Researcher: The target is a VOC family protein from Pseudomonadota, possibly one domain of it: MLNKLSCTFHHIGIACRDLDAESVHWQALGYVIEEPEFEDPVQRVRGRFLVGPGPRLELLTPAGPGSPVEGVIKRRNKMYHQAFEAPDFMAAISALEAGGARLVSEPASAVAFDGRRIAFLLLPNANLIEIIESPGPTDKES

The starting minibinder is: NLVDPSLPPAERMEILFAIVDPIAERLRASGKLTAEERAENYDAFFAIQEELQEAYREAVREAQ

Computed backbone of the complex, before any changes:
């Protein structure tokens, strides 16, 4: 279903308390830091992307009270979500909801994606999925 | 436990999804929440997800 909407894998989200300490072990496997550290004061997260021999990783640490990442760390989860880029952001969300997923975050712009919209959905098997709106410059309204 | 653990796992999953819906609605309206309220709703959501994962795991084992 996501493949029928031309959605593509983007990253695995990883929760941690220390971005540098977490990065060291991924770098030992051949990952490199792709972008500078980002901070999103609305989402209350700080993070960075790593690329390497496996799937792209998004390392996330809490940035301030009310961060959703605190709940992930409290429950000892590390790899806690999988993200996909969607050319048609709302169609992907609607298709997931039709399959039984629950939208669990407001669709909102994210600093990590240069203001592109993101949304999180809970699947019937308890896995968390993120949908990211595809970049605009290459898909300009035509 | 948020749901009676003696219930069949499929029934527990249904109840847990019903509990998540109002939490998700409050999170969707998060522009009107304080930081403390937002933290409480995220904590509730992740607690439900954890219990849902356990019920799902049990349902899979029962199908084996």
């Amino acid at each position: 279903m996501l493949n029928k909407l031309s959605c593509t894998f983007h990253h695995i989200g990883i929760a941690c308390r220390d971005l540098d300490a977490e990065s060291v072990h991924w770098q030992a496997l051949g990952y490199v830091i792709e972008e500078p550290e980002f901070e999103d004061p609305v989402q209350r997260v700080r993070g960075r992307f790593l690329v390497g021999p496996g799937p792209r990783l998004e390392l996330l640490t809490p940035a301030g009270p009310g961060s959703p990442v605190e709940g992930v760390i409290k429950r000892r989860n590390k790899m806690y979500h999988q993200a996909f880029e969607a050319p048609d952001f709302m169609a992907a969300i609607s298709a997931l909801e039709a399959g039984g997923a629950r939208l669990v975050s407001e669709p909102a712009s994210a600093v990590a994606f240069d203001g592109r919209r993101i949304a999180f959905l809970l699947l019937p098997n308890a896995n968390l999925i993120e949908i990211i709106e595809s970049p605009g410059p290459t898909d300009k309204e035509s | 436990n948020l749901v009676d653990p003696s219930l069949p796992p499929a029934e527990r999953m249904e109840i847990l999804f019903a509990i998540v819906d109002p939490i998700a609605e409050r999170l969707r309206a998060s522009g009107k929440l304080t930081a403390e309220e937002r933290a409480e709703n995220y904590d509730a959501f992740f607690a439900i997800q954890e219990e849902l994962q356990e019920a799902y795991r049990e349902a899979v084992r029962e199908a084996q």

Modeller: Every structure here is predicted, and every binding outcome is computed from those structures rather than measured.

Researcher: The first round is R28Y+F46V. Binder Arg28, in helix 1, rests on target Leu103 and hydrogen-bonds to its backbone. Binder Phe46, in helix 2, lies against target Pro68, Gly71, Val72 and Arg75. Does the pair sacrifice binding strength?

Modeller: Yes, predicted strength falls sharply, so the starting design remains the parent sequence. No reliable bound arrangement emerges. Valine may be too small for the space phenylalanine fills, but either substitution could be responsible.

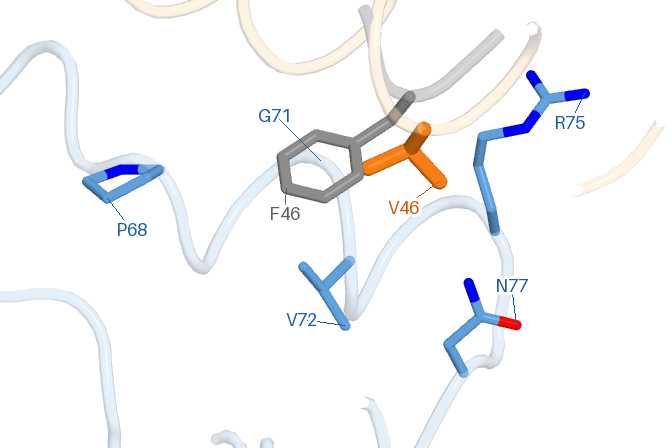
F46V is shown near target Pro68, Gly71, Val72 and Arg75, with the old side chain gray, the new one orange and target residues blue. Each close-up shows one of several predicted models, with close polar atoms joined by dashes; the text follows the consensus of the predictions, so the two can differ.

Researcher: In I23V+K32Q+A35D, binder Ile23 and Lys32 in helix 1 have no lasting contacts, while Ala35 in helix 2 grazes target Arg44, Pro65 and Gly66. Is this harmful or helpful to the complex?

Modeller: Harmful, by prediction, and it is dropped. Binder Asp35 forms a salt bridge with target Arg44, Gln32 brushes target Glu106, and Val23 stays clear. However, binder Arg28 and Asp43 lose hydrogen bonds to target Leu103 and Arg75, respectively, which may outweigh the new charge pair.

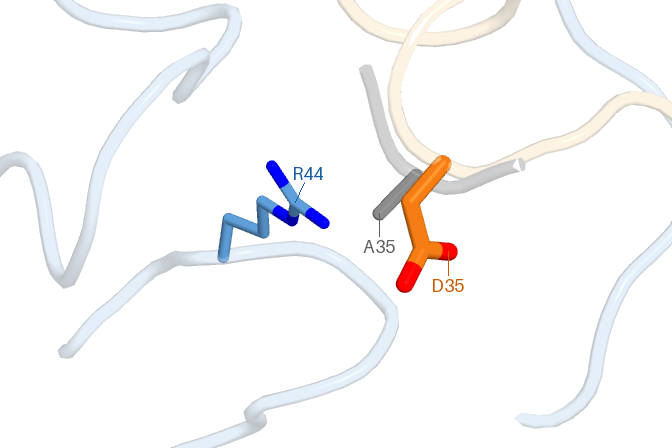
A35D is shown beside target Arg44, with the old binder laid onto the new pose.

Researcher: In helix 1, binder Asp21 forms a salt bridge with target Arg102, and Leu27 skims target Val104 and Glu106. What happens to binding with D21W+L27N?

Modeller: Predicted binding deteriorates, so the parent sequence stays. Binder Trp21 leans on target Arg102 but cannot pair with its charge, while Asn27 keeps the same faint contacts. The missing salt bridge is a plausible cause, though it is not isolated.

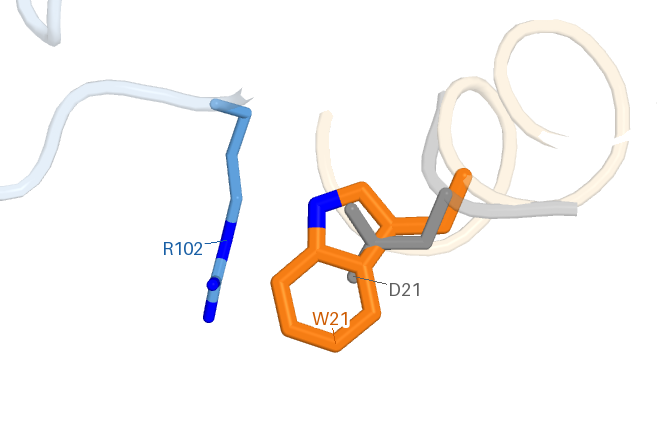
D21W is shown beside target Arg102.

Researcher: Binder Ala24, in helix 1, sits against target Val104. Does the A24I variant lose affinity?

Modeller: No, it gains predicted affinity and becomes the parent sequence. Binder Ile24 reaches both Arg102 and Val104 of the target, so the larger hydrophobic side chain probably fills space that alanine leaves open. Binder Arg28 also trades its hydrogen bond to target Leu103 for a salt bridge with target Glu106.

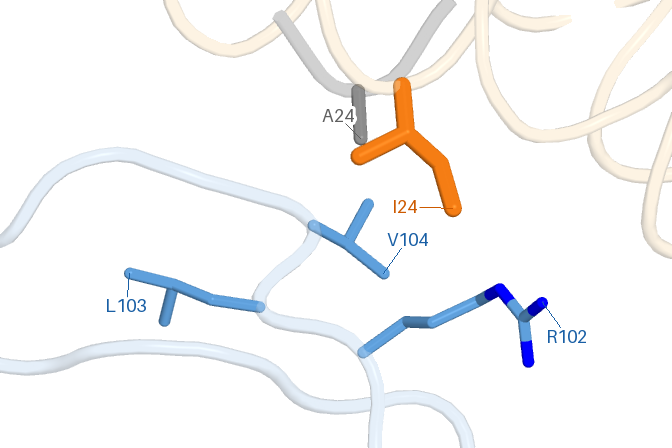
A24I is shown with target Arg102, Leu103 and Val104.

Researcher: In helix 2, binder Ala35 now rests on target Pro65. Binder Gln49 contacts target Leu122 and Ala126, hydrogen-bonding to the latter's backbone. Will the target be bound less tightly after A35D+Q49R?

Modeller: No, more tightly in the prediction, and both substitutions carry forward. Binder Asp35 adds a salt bridge to target Arg44. Binder Arg49 keeps the backbone bond, lies along target Leu122 and Leu128, and hydrogen-bonds to target Asn77. Arginine's long stem and polar tip seem suited to this mixed surface. A35D also appears in an earlier losing combination, and neither substitution can take sole credit.

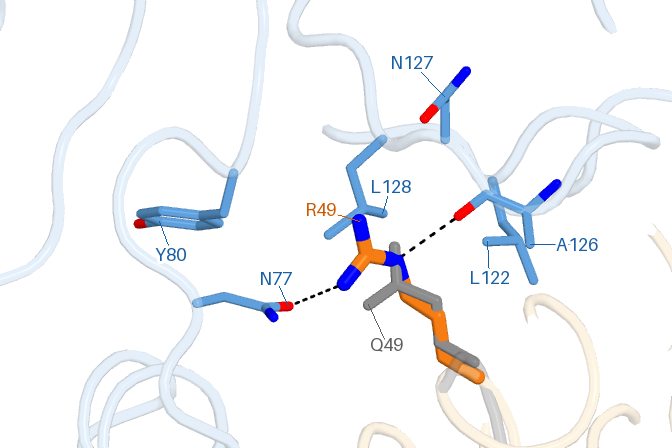
Q49R is shown with target Asn77, Leu122, Ala126 and Leu128.

Researcher: Binder Ala59, in helix 2, makes no consistent contact with the target. Does A59L sacrifice binding strength?

Modeller: No, computed strength is roughly preserved, and the parent sequence is unchanged. The leucine also stays off the target, so its extra bulk probably adds nothing to the interface.

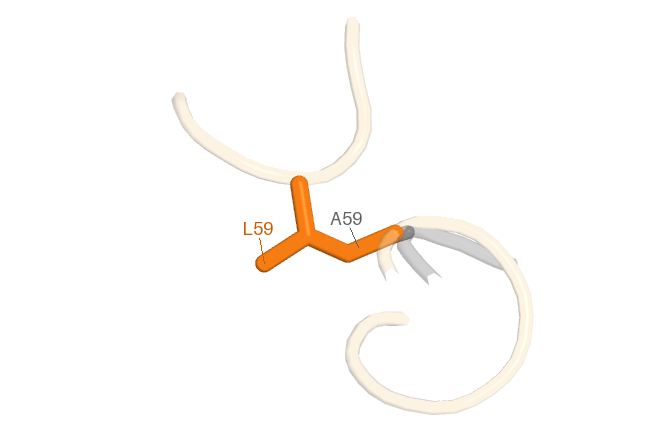
A59L is shown with no target residue close enough to draw.

Researcher: Binder Phe17, in helix 1, lies against target Arg102 and Pro124. In helix 2, Asp35 pairs with target Arg44, and Ala47 just reaches target Arg75. Is F17Y+D35M+A47D harmful or helpful?

Modeller: It is predicted to be harmful and is set aside. Binder Tyr17 adds a hydrogen bond to the backbone of target Pro124, and Asp47 forms a salt bridge with target Arg75. Binder Met35 touches target Arg44 and Pro65 but loses the charge pairing. That loss may dominate, or the new polar contacts may not repay the cost of shedding water.

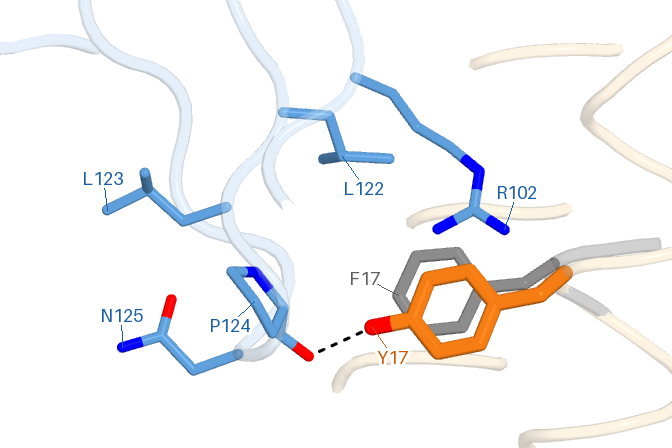
F17Y is shown with target Arg102, Pro124 and their neighbours.

Researcher: In helix 2, binder Phe45 covers target Val104, Leu122 and Leu128. Binder Phe46 nestles among target Pro68, Gly71, Val72, Arg75 and Leu128, and binder Tyr56 meets target Asn125. What happens to binding with F45R+F46Y+Y56H?

Modeller: Modelled binding deteriorates severely, and the variant is discarded. Its placement is too uncertain to describe contacts. Putting a charge and a hydroxyl into largely hydrophobic sites is a likely problem, although the histidine could contribute too.

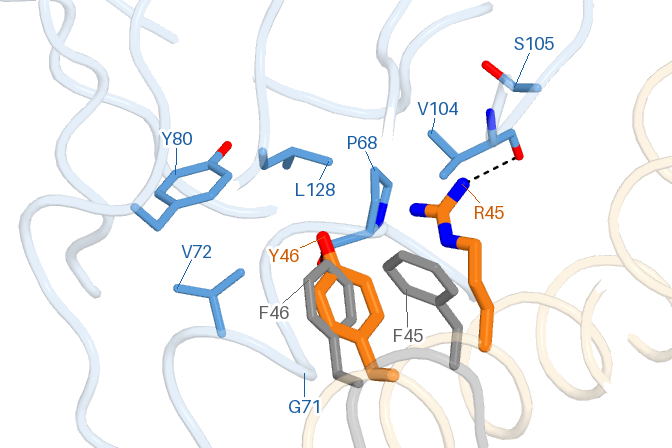
F46Y and F45R are shown with target Pro68, Val72, Val104 and Leu128.

Researcher: Binder Ile24 spans target Arg102 and Val104. Does the I24E variant lose affinity?

Modeller: Yes, much of the predicted affinity is lost, and isoleucine stays. No dependable complex emerges. Glutamate might look like a partner for target Arg102, but this single substitution suggests that the site needs nonpolar packing and tolerates a carboxylate poorly.

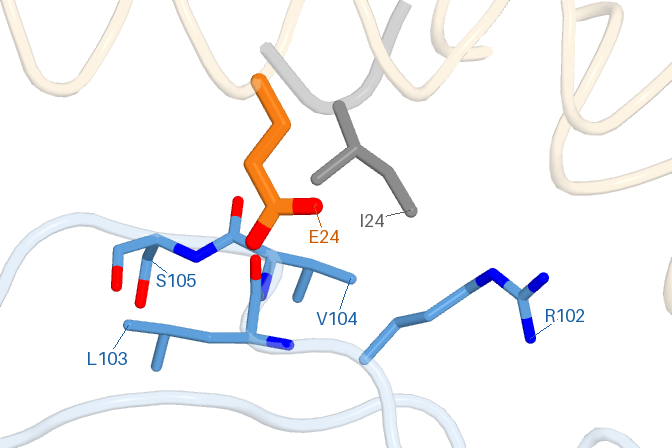
I24E is shown near target Arg102 and Val104, with the variant laid onto the earlier design's pose.

Researcher: Binder Asp21 pairs with target Arg102, and binder Tyr42, in helix 2, rests on target Pro68. Will the target be bound less tightly after D21G+Y42A?

Modeller: Yes, far less tightly by prediction, so neither is kept. Binder Gly21 has no lasting contact, and Ala42 only grazes target Gly66. Removing a salt bridge and an aromatic contact probably loosens the hold of both helices, and glycine may also destabilize helix 1.

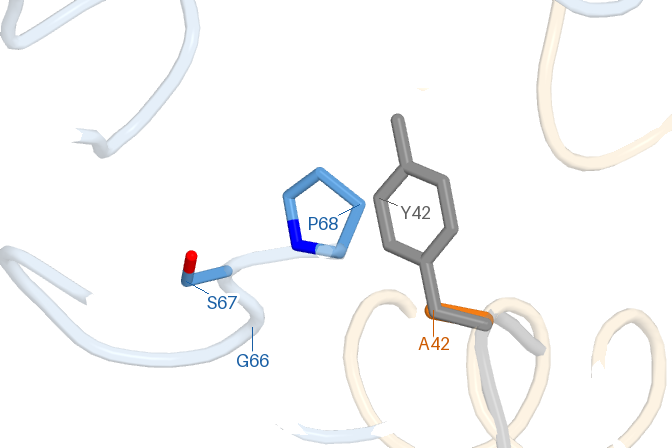
Y42A is shown with target Gly66, Ser67 and Pro68.

Researcher: Binder Ala47 has only a glancing contact with target Arg75. Does A47G sacrifice binding strength?

Modeller: No, expected strength is about the same, and the parent sequence stands. Glycine brushes the same residue, suggesting that alanine's methyl group contributes little.

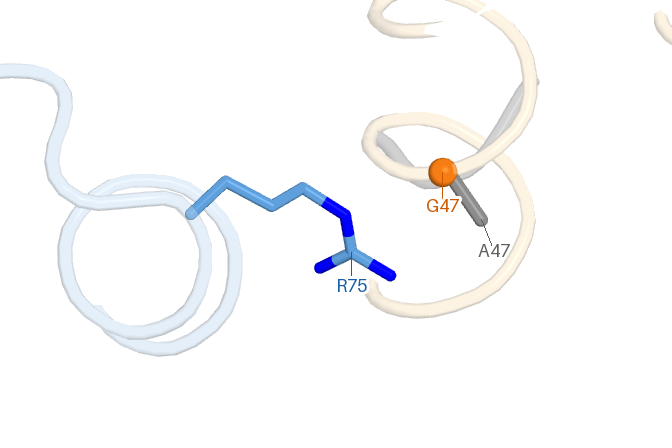
A47G is shown beside target Arg75.

Researcher: Binder Thr34, in the loop between the helices, and Glu58, in helix 2, have no regular target partners. Is T34S+E58D harmful or helpful?

Modeller: Neither; the prediction is roughly neutral, and the pair is not adopted. Both new residues stay off the target, and their similar chemistry probably leaves the binder undisturbed.

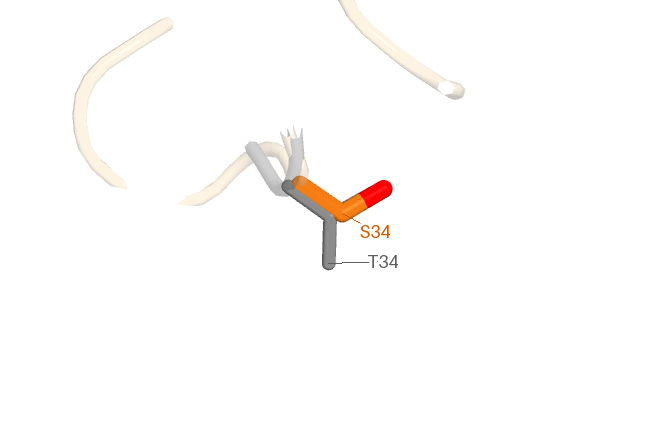
T34S is shown with no target residue near enough to draw.

Researcher: Binder Arg38, in helix 2, touches target Gly66 and the like-charged Arg44. Binder Arg49 contacts target Asn77, Leu122, Ala126 and Leu128. What happens to binding with R38K+R49M?

Modeller: It is expected to deteriorate, so both arginines stay. Binder Lys38 loses the packing while remaining near the positive charge of target Arg44. Binder Met49 keeps only target Leu122 and lacks arginine's hydrogen bonds. Either loss could explain the decline.

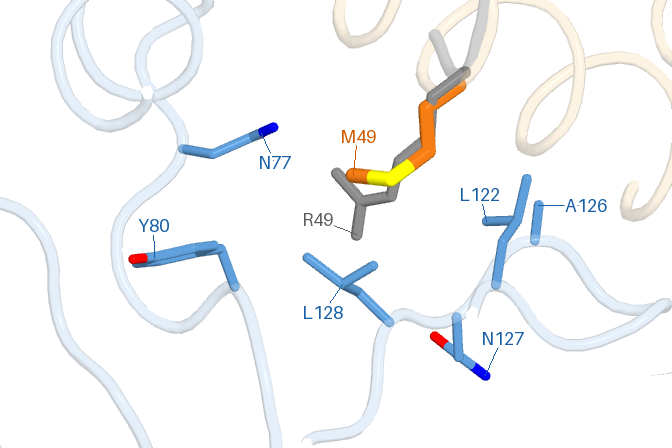
R49M is shown with target Asn77, Leu122, Ala126 and Leu128.

Researcher: F17Q+R38Y+F46I changes binder Phe17, on target Arg102 and Pro124; binder Arg38, on target Arg44 and Gly66; and binder Phe46, in the patch around target Val72. Does this variant lose affinity?

Modeller: Yes, computed affinity drops steeply, and the parent sequence is retained. Binder Gln17 loses target Pro124, Tyr38 shifts to target Pro68, and Ile46 no longer reaches target Pro68 or Leu128. Losing two broad phenylalanine rings probably matters, though their effects cannot be separated from that of replacing the arginine.

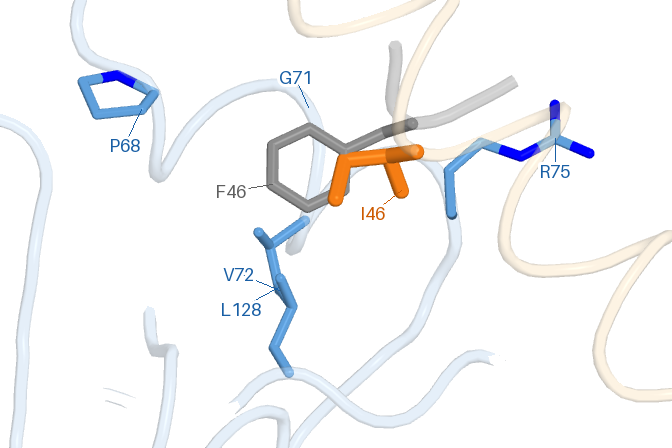
F46I is shown with target Pro68, Gly71, Val72, Arg75 and Leu128.

Researcher: Binder Gly31 in helix 1 and Ala59 in helix 2 lack stable contacts, while Gln53 in helix 2 skims target Ala126. Will the target be bound less tightly after G31K+Q53K+A59L?

Modeller: No, more tightly as modelled, and all three enter the parent sequence. Binder Lys53 and Glu50 both gain hydrogen bonds to target Asn77, while binder Lys31 and Leu59 stay clear. Since A59L alone is about neutral, the new bonds are a plausible explanation, but an indirect effect of G31K remains possible.

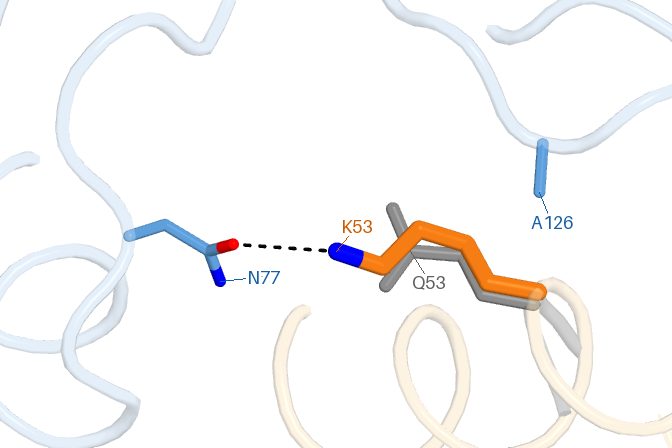
Q53K is shown with target Asn77 and Ala126.

Researcher: Binder Ile24 contacts target Arg102 and Val104, binder Ala47 grazes target Arg75, and binder Lys53 bonds to target Asn77. Does I24A+A47G+K53N sacrifice binding strength?

Modeller: Yes, predicted strength is sacrificed, and the variant is dropped. Binder Ala24 keeps only target Val104. Binder Asn53 merely brushes target Asn125 and Ala126, and both recent bonds to target Asn77 vanish. Given that A47G alone is about neutral, the other two substitutions are the likelier causes.

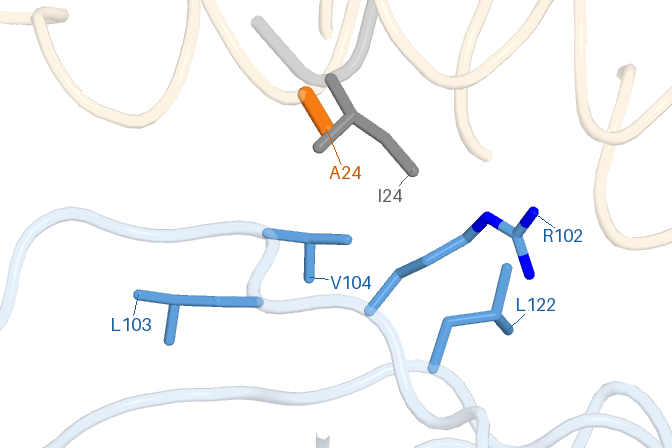
I24A is shown with target Arg102, Leu103, Val104 and Leu122.

Researcher: Which design is best overall?

Modeller: The one carrying A24I+G31K+A35D+Q49R+Q53K+A59L, which has a confidently modelled interface and is predicted to bind far better than the start: NLVDPSLPPAERMEILFAIVDPIIERLRASKKLTDEERAENYDAFFAIREELKEAYRELVREAQ

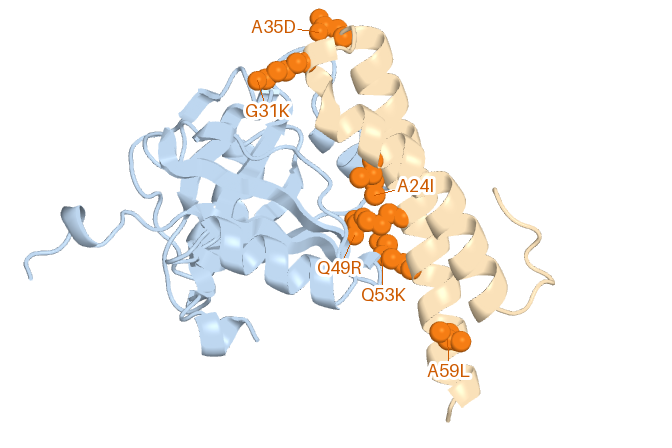
The final complex is shown with the target pale blue, the binder pale orange and the side chains that differ from the start as orange spheres.

Researcher: What does this target want from a binder?

Modeller: The predictions favor a hydrophobic centre. Binder Phe45 covers target Val104, Leu122 and Leu128, binder Phe46 fills the patch around target Val72, and binder Ile24 spans target Arg102 and Val104. Position 24 has the clearest evidence, with isoleucine ahead of alanine and far ahead of glutamate. Around these, the rings of binder Phe17, Tyr42 and Tyr56 rest on target Pro124, Pro68 and Asn125, respectively.

They also favor acidic binder residues facing the target's positive charges: Asp21 for target Arg102, Asp35 for target Arg44, and Asp43 for target Lys74 and Arg75. Long polar side chains complete the interface. Binder Arg28 lies along target Leu103 to Ser105, binder Arg38 and Arg49 hydrogen-bond to the target's backbone, and binder Glu50 and Lys53 reach target Asn77. Most of these preferences rest on modelled contacts or combined substitutions, so they are less certain.

The predictions argue against putting charge in the hydrophobic centre, shrinking its aromatic residues, or removing the acids at binder positions 21 and 35. They show little gain from changes away from the interface alone, and they favor new polar contacts when the central packing and existing charge pairs are largely preserved.